Client: A histidine on a loop of my target sits surrounded by residues from both chains of my antibody Fv. The target is a bacterial 1,4-dihydroxy-2-naphthoyl-CoA hydrolase.

Its sequence is: MAFVYYRTVHFADTDAAGVVYFANLLSICHEAYEASLAATHIALPQFFRSQTVAIPIAHAAIDFFQPLTCGQTLGVHLVPQASAKPSEFVITYQIYGVTHPEAVDARDRPVATATTRHVCINPSLRHRQDLPAAMVHWLNTWAEGA

My starting Fv is: VH: QVQLQESGPGLVKPSETLSLTCTVSGFSISKYFWHWVRQAPGKGLEWLGVILTPDLTYYNTPFTSRLTISVDTSKNQFSLKLSSVTAADTAVYYCARSLYTYLDHWGQGTLVTVSS VL: EIVLTQSPDFQSVTPKEKVTITCRASQSVSSVLHWYQQKPDQSPKLLIKHVLILESGIPSRFSGSGSGTDFTLTINSLEAEDAATYYCQQHYNSPITFGQGTKLEIK

Co-folded model of the target and the binder:
Amino acid sequence: MAFVYYRTVHFADTDAAGVVYFANLLSICHEAYEASLAATHIALPQFFRSQTVAIPIAHAAIDFFQPLTCGQTLGVHLVPQASAKPSEFVITYQIYGVTHPEAVDARDRPVATATTRHVCINPSLRHRQDLPAAMVHWLNTWAEGA
Amino acid sequence: QVQLQESGPGLVKPSETLSLTCTVSGFSISKYFWHWVRQAPGKGLEWLGVILTPDLTYYNTPFTSRLTISVDTSKNQFSLKLSSVTAADTAVYYCARSLYTYLDHWGQGTLVTVSS
Amino acid sequence: EIVLTQSPDFQSVTPKEKVTITCRASQSVSSVLHWYQQKPDQSPKLLIKHVLILESGIPSRFSGSGSGTDFTLTINSLEAEDAATYYCQQHYNSPITFGQGTKLEIK
């Protein structure tokens, strides 16, 4: 099942034109990633401060289809996908505008999409390594069609 | 309709093991996450732990040495065992389901009294 | 662990009044904050998820706001049936924690 995270666009997320700057939308996507880790009980301080496991983002891309403005509520749908390499995964984000307190309507179209590619490394040895078991469980939990 | 129902003894002697079962109907227990939460009389809510898979559980820090949560997927049930109970463990025990980060379905709760 | 502190602990209110309950987190929880209603002798019921999203079947007089560390539950025109204890809950980080509760009574 896909992970869903709701978030209001704040004034600080917007640029001088009053719309969300792309880097800030990627930051909102990262909030969803953090929340999805927490939902599977990965301890975030230990995860981000580990000396034996780090999972940096090696690539990010975003497409805007509509401008996003302060006061809008976003539904961020996160789906991780396994890569051919066991040390890597990709996250696909579909971002929707939410006009009601209910979940996104199935007929809604995303206002933006994003992808990120993540690479698991040992930060002390500075080489790739396989995902730890907790991350494999996280990936399997939120993968669509699992 | 998803429904959760707690069952088990309402009275447990000190030093013994409190054992409860939650029966889930209308939804497969192999999906989502399954929690135990308790509430001492007149007090607030205390999260005890969660089972994500038969092999993956997380417990609140005070309970890590005494608490076991397990699941029986063939019966669509999950269980709580709390060992070495004292009067401080007297509470209403709730089972609950989480979707993402919130607990969207709760059982009706069962009072367990720890007394001689 | 993330401590959630609610205010007030208790409030006696008149029907039709606007009621505000606050929840403050000891550190940022982003938007991972939820509200529950517990009526006397009943189990908790999910009221608001992700700060502001009403659960299905919850009356529109309930609303939520806030972000980061400071959150508010508002009941815009109190009904007698709203007499209950209200809890905030976070799961930005494990363990899951609840606020201590705010009990509302009707005069």

Consultant: That is target H41, numbering each chain sequentially rather than by an antibody scheme. Heavy W47, V50, L52 and Y58 and light H91 lie against it, and light S94 hydrogen-bonds to it. All the structures and outcomes here are model predictions, untested by experiment.

Client: After light I53→F, does the Fv bind more or less avidly?

Consultant: Less avidly, the prediction suggests. In CDR-L2, isoleucine rests against target Y6 and P101. Phenylalanine keeps both and reaches target T73, V98 and H100, while light S30 gains hydrogen bonds. These added contacts don't explain the drop, and isoleucine stays.

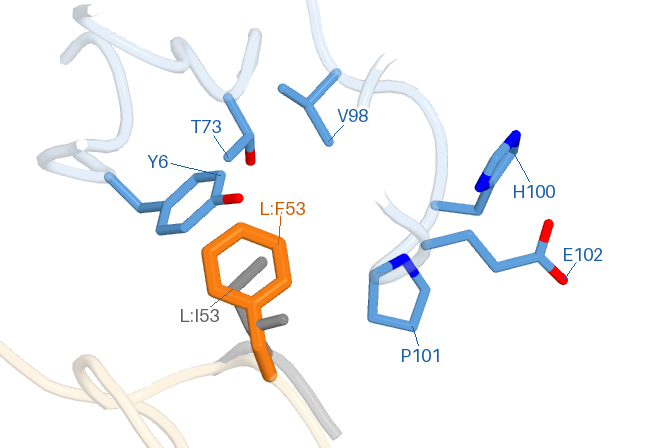
Light I53→F near target Y6, T73, V98 and P101, with the old side chain gray, the new one orange and target residues blue. Throughout, dashed lines are the polar contacts of just the one model drawn; only those that persist from model to model count as bonds in the text.

Client: Can I order light H91→I without worrying about losing binding?

Consultant: Yes, predicted binding holds steady. This CDR-L3 histidine touches target A38, A39 and H41 and hydrogen-bonds to the A38 backbone. Isoleucine keeps only H41, and light N93 loses its bond to target L44. New contacts, including light I96 against target H41, may compensate. With no gain, the parent sequence stands.

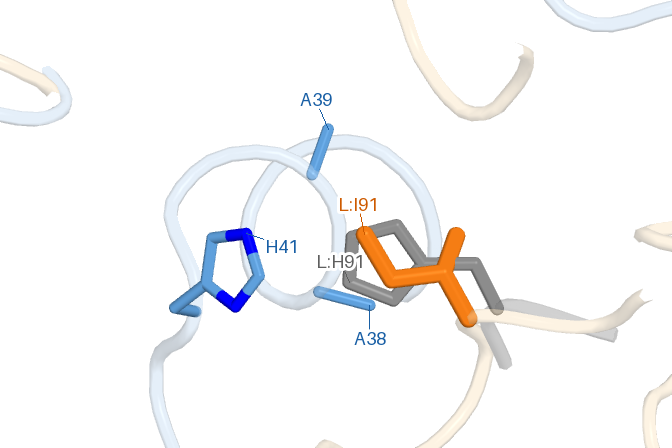
Light H91→I beside target A38, A39 and H41.

Client: Does heavy L52→Y make this a weaker binder?

Consultant: Yes, weaker in the model. The CDR-H2 leucine nestles against target T40, H41 and H137, whereas tyrosine merely grazes target T141. The ring is probably too bulky for that space, so leucine stays.

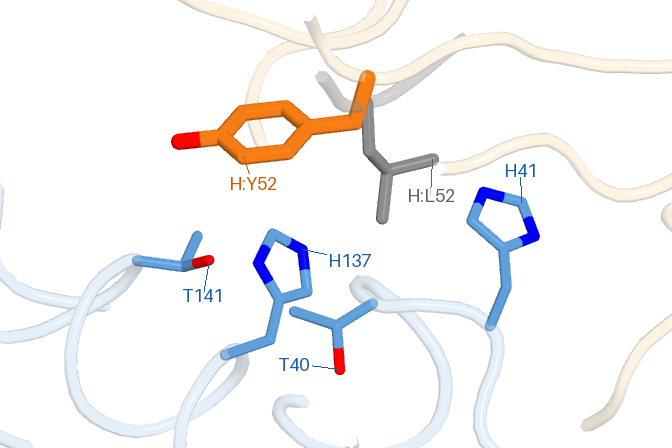
Heavy L52→Y with target T40, H41, H137 and T141.

Client: Is the effect of heavy Y100→Q on affinity positive, negative, or null?

Consultant: Positive, as computed. The CDR-H3 tyrosine hydrogen-bonds to the target A2 backbone and contacts F3, V4 and W142. Glutamine retains only F3, but heavy F33 now meets target T40, and heavy L99 meets target M1. A slimmer side chain may let its neighbours settle closer. This variant becomes the parent sequence.

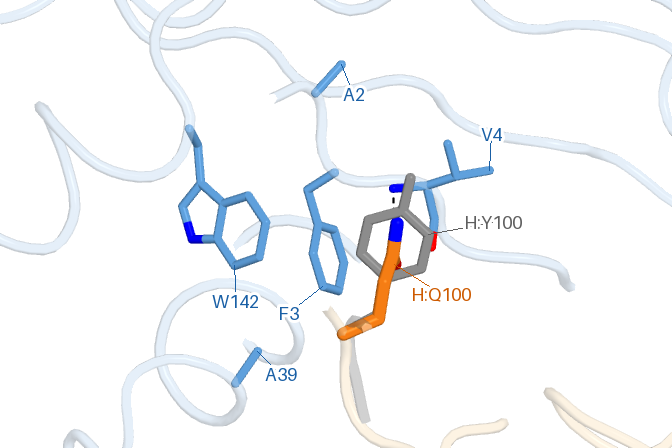
Heavy Y100→Q among target A2, F3, V4 and W142.

Client: True or false: light S30→K would cost some binding.

Consultant: False; it is predicted to gain binding. In CDR-L1, serine hardly reaches target Y5 and E31. The longer lysine lies against E31, plausibly helped by their opposite charges. Light S31 also gains a hydrogen bond to the target Y6 backbone. The substitution is carried forward.

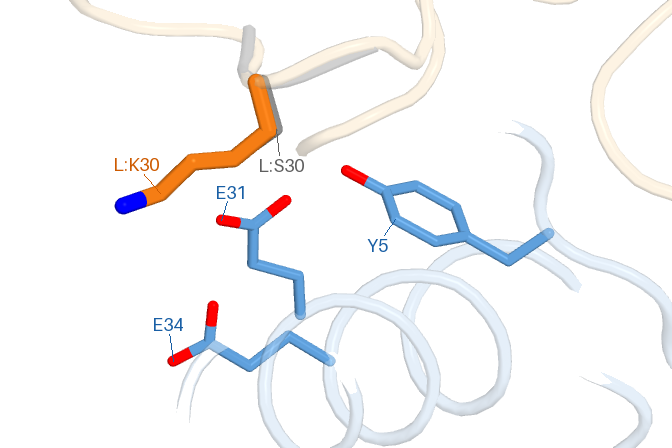
Light S30→K near target Y5, E31 and E34.

Client: Does heavy P54→S confer improved recognition of the target?

Consultant: No; modelled recognition is unaffected. This CDR-H2 proline makes no lasting contact, while serine hydrogen-bonds to target H137. That bond may do little more than replace one to water. The parent sequence keeps proline.

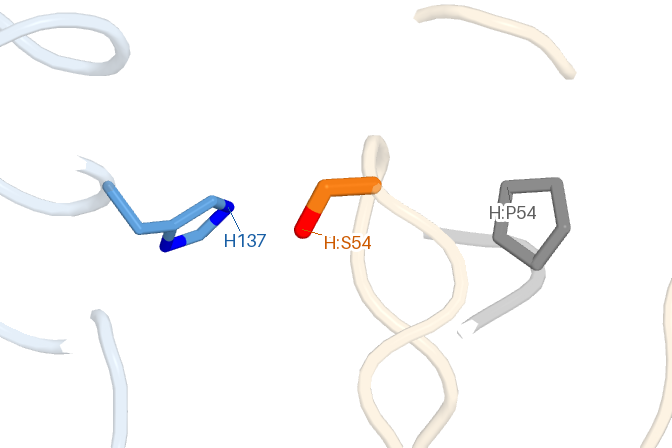
Heavy P54→S beside target H137, with the old binder laid onto the new pose.

Client: After light L52→S, is binding more or less avid?

Consultant: Apparently neither; computed binding looks unchanged. Leucine in CDR-L2 leans on target T73, and serine only brushes T8 and T73. That contact seems to contribute little, and the substitution is not adopted.

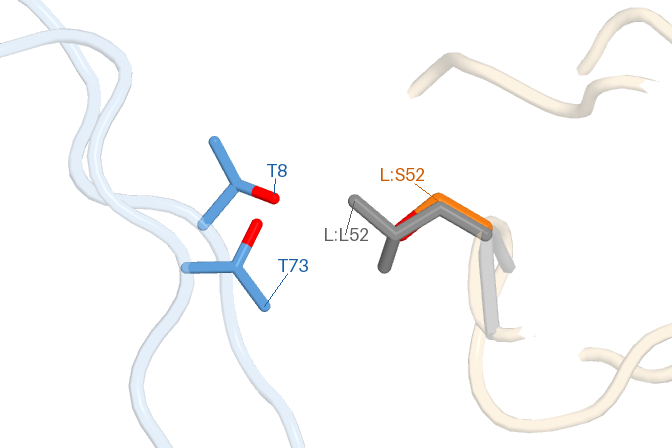
Light L52→S near target T8 and T73.

Client: Can I order heavy T101→Y without risking binding?

Consultant: No, predicted binding drops sharply. The CDR-H3 threonine sits against A39 on a target helix. Tyrosine keeps that contact and adds target F3, but light S31 loses its bond to the target Y6 backbone. The large ring may disturb how the Fv sits, so threonine stays.

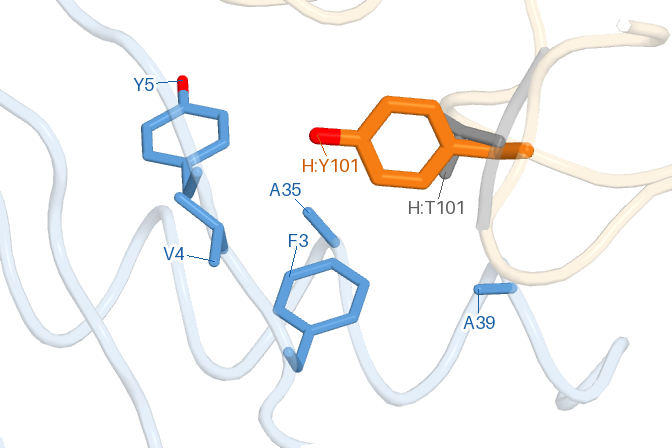
Heavy T101→Y among target F3, Y5, A35 and A39.

Client: Does heavy T101→L weaken the binder?

Consultant: Yes, it is predicted to be weaker, though less severely than with tyrosine. Leucine extends beyond target A39 to F3, A35 and A38, and heavy Q100 bonds to the target A2 backbone. Despite those additions, the spot appears to suit the smaller, polar threonine, which remains.

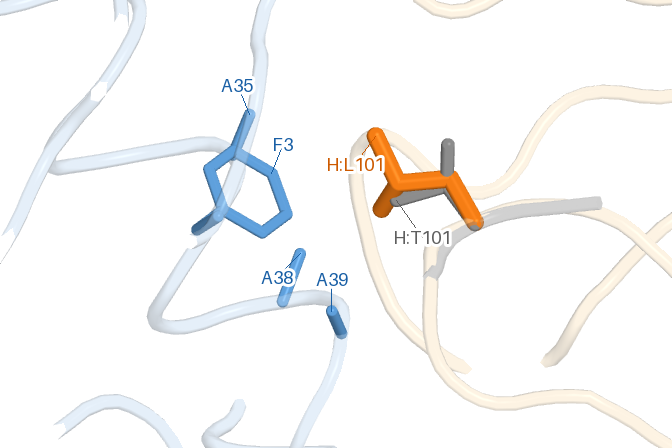
Heavy T101→L with target F3, A35, A38 and A39.

Client: Is heavy L99→E positive, negative, or null for affinity?

Consultant: Positive, in the prediction. This CDR-H3 leucine contacts target M1, whereas glutamate only skims M1 and W142. The gains lie elsewhere: heavy K31 meets target M1, and heavy F33 meets target T141 and W142. The benefit may therefore be indirect, through better seating of CDR-H1. Glutamate joins the parent sequence.

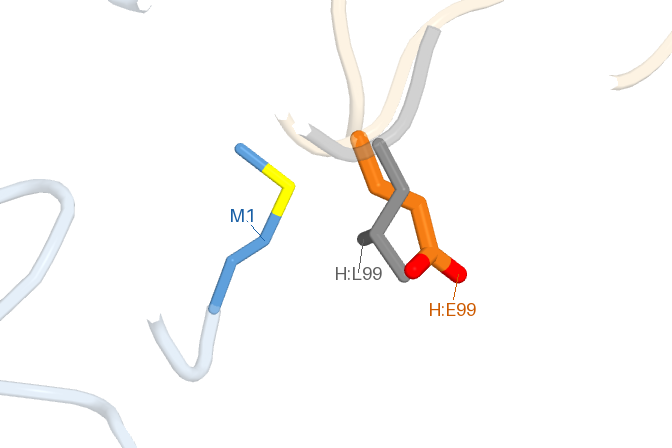
Heavy L99→E beside target M1.

Client: True or false: heavy K31→S would cost some binding.

Consultant: False; binding is expected to be retained. Serine gives up the CDR-H1 lysine's contact with target M1, and heavy F33 leaves target T141. Neither contact seems essential, but nothing is gained, so lysine stays.

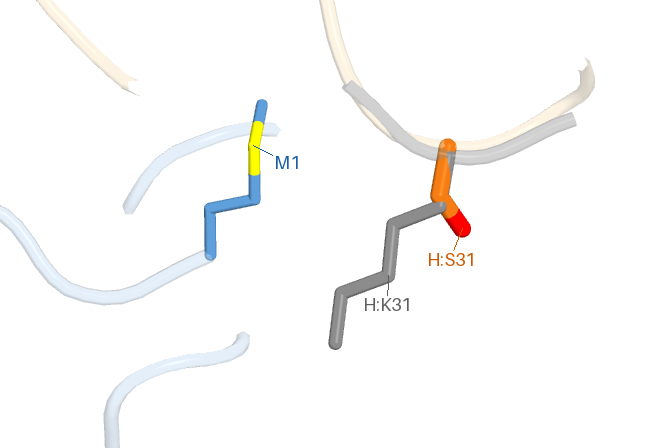
Heavy K31→S near target M1.

Client: Does light H91→L improve recognition?

Consultant: No; predicted recognition is about the same. Leucine touches target A38 and H41 but loses A39 and the hydrogen bond to the A38 backbone. Together with the isoleucine variant, this suggests that the bond is dispensable when a hydrophobic side chain still meets H41. The parent sequence is unchanged.

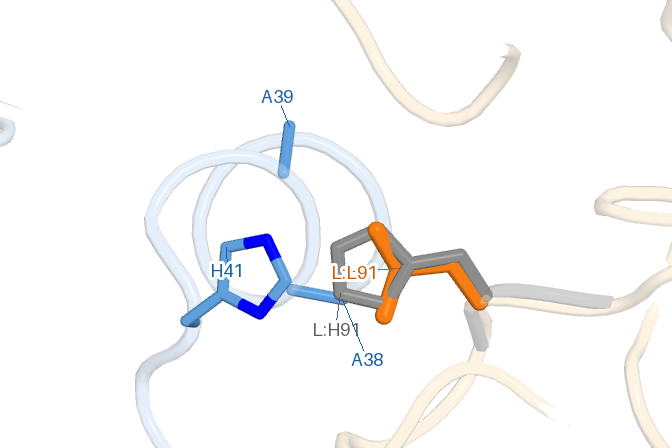
Light H91→L with target A38, A39 and H41.

Client: After heavy T101→M, does the Fv bind more or less avidly?

Consultant: Far less avidly, according to the model. Methionine adds target T40 to threonine's A39 contact, but heavy F33 shifts from target T141 and W142 to H137, and heavy K31 leaves target M1. Tyrosine, leucine and methionine are all larger than threonine, so limited room is a reasonable inference. Threonine is kept.

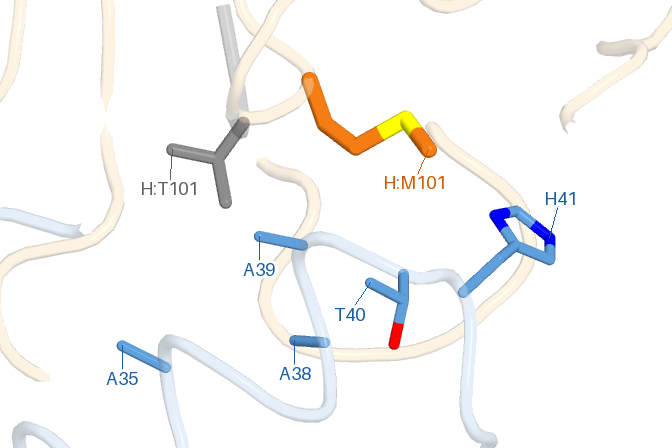
Heavy T101→M among target A35, A38, A39, T40 and H41.

Client: Can I order light Y92→M without losing binding?

Consultant: Yes, binding is expected to hold steady. The CDR-L3 tyrosine lies against target E34 and L44 and hydrogen-bonds to E34. Methionine keeps only the packing against E34, so the rest appears optional. Tyrosine stays in the parent sequence.

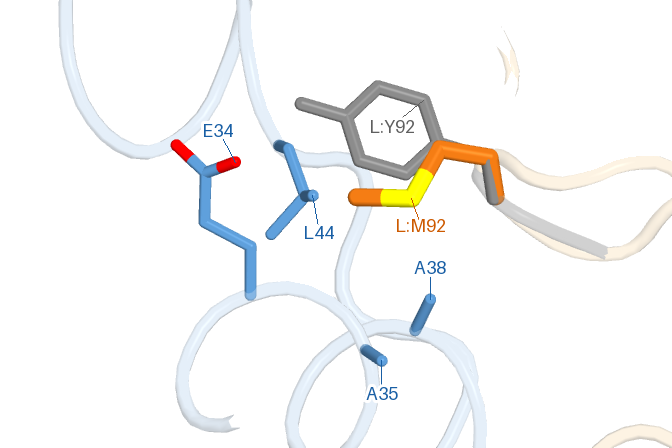
Light Y92→M near target E34, A35, A38 and L44.

Client: Which design comes out best overall?

Consultant: The variant carrying heavy L99→E/Y100→Q and light S30→K. Its predicted binding is far better than the starting Fv's, and its interface is modelled with confidence.

Its sequence is: VH: QVQLQESGPGLVKPSETLSLTCTVSGFSISKYFWHWVRQAPGKGLEWLGVILTPDLTYYNTPFTSRLTISVDTSKNQFSLKLSSVTAADTAVYYCARSEQTYLDHWGQGTLVTVSS VL: EIVLTQSPDFQSVTPKEKVTITCRASQSVKSVLHWYQQKPDQSPKLLIKHVLILESGIPSRFSGSGSGTDFTLTINSLEAEDAATYYCQQHYNSPITFGQGTKLEIK

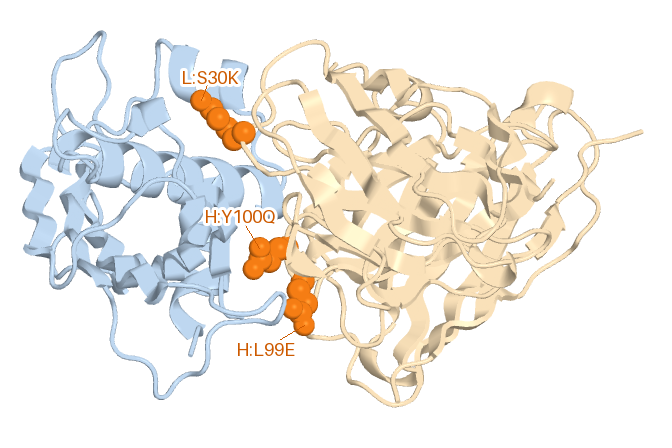
The whole final complex, with the target pale blue, the binder pale orange and the side chains that differ from the start as orange spheres.

Client: So what does this target want from a binder?

Consultant: The predictions favor an aromatic and aliphatic cradle for target H41, formed by heavy W47, V50, L52 and Y58 with light H91 and I96, though only heavy 52 and light 91 are varied here. Beside it, heavy F33 covers target M1, T40, T141 and W142.

In CDR-H3, they favor glutamate over leucine at heavy 99, a compact threonine at heavy 101 against target A39, and glutamine over tyrosine at heavy 100. In the final model, that glutamine touches target F3 and hydrogen-bonds to the V4 backbone. On the light chain, they favor lysine at 30 facing target E31, with light S31 hydrogen-bonding to target Y5 and the Y6 backbone.

Heavy 31 and 54 and light 52, 91 and 92 tolerate the substitutions tried. Avoid larger side chains at heavy 101, tyrosine at heavy 52 and phenylalanine at light 53. Most of those variants touch more of the target, yet all are predicted to bind it less well.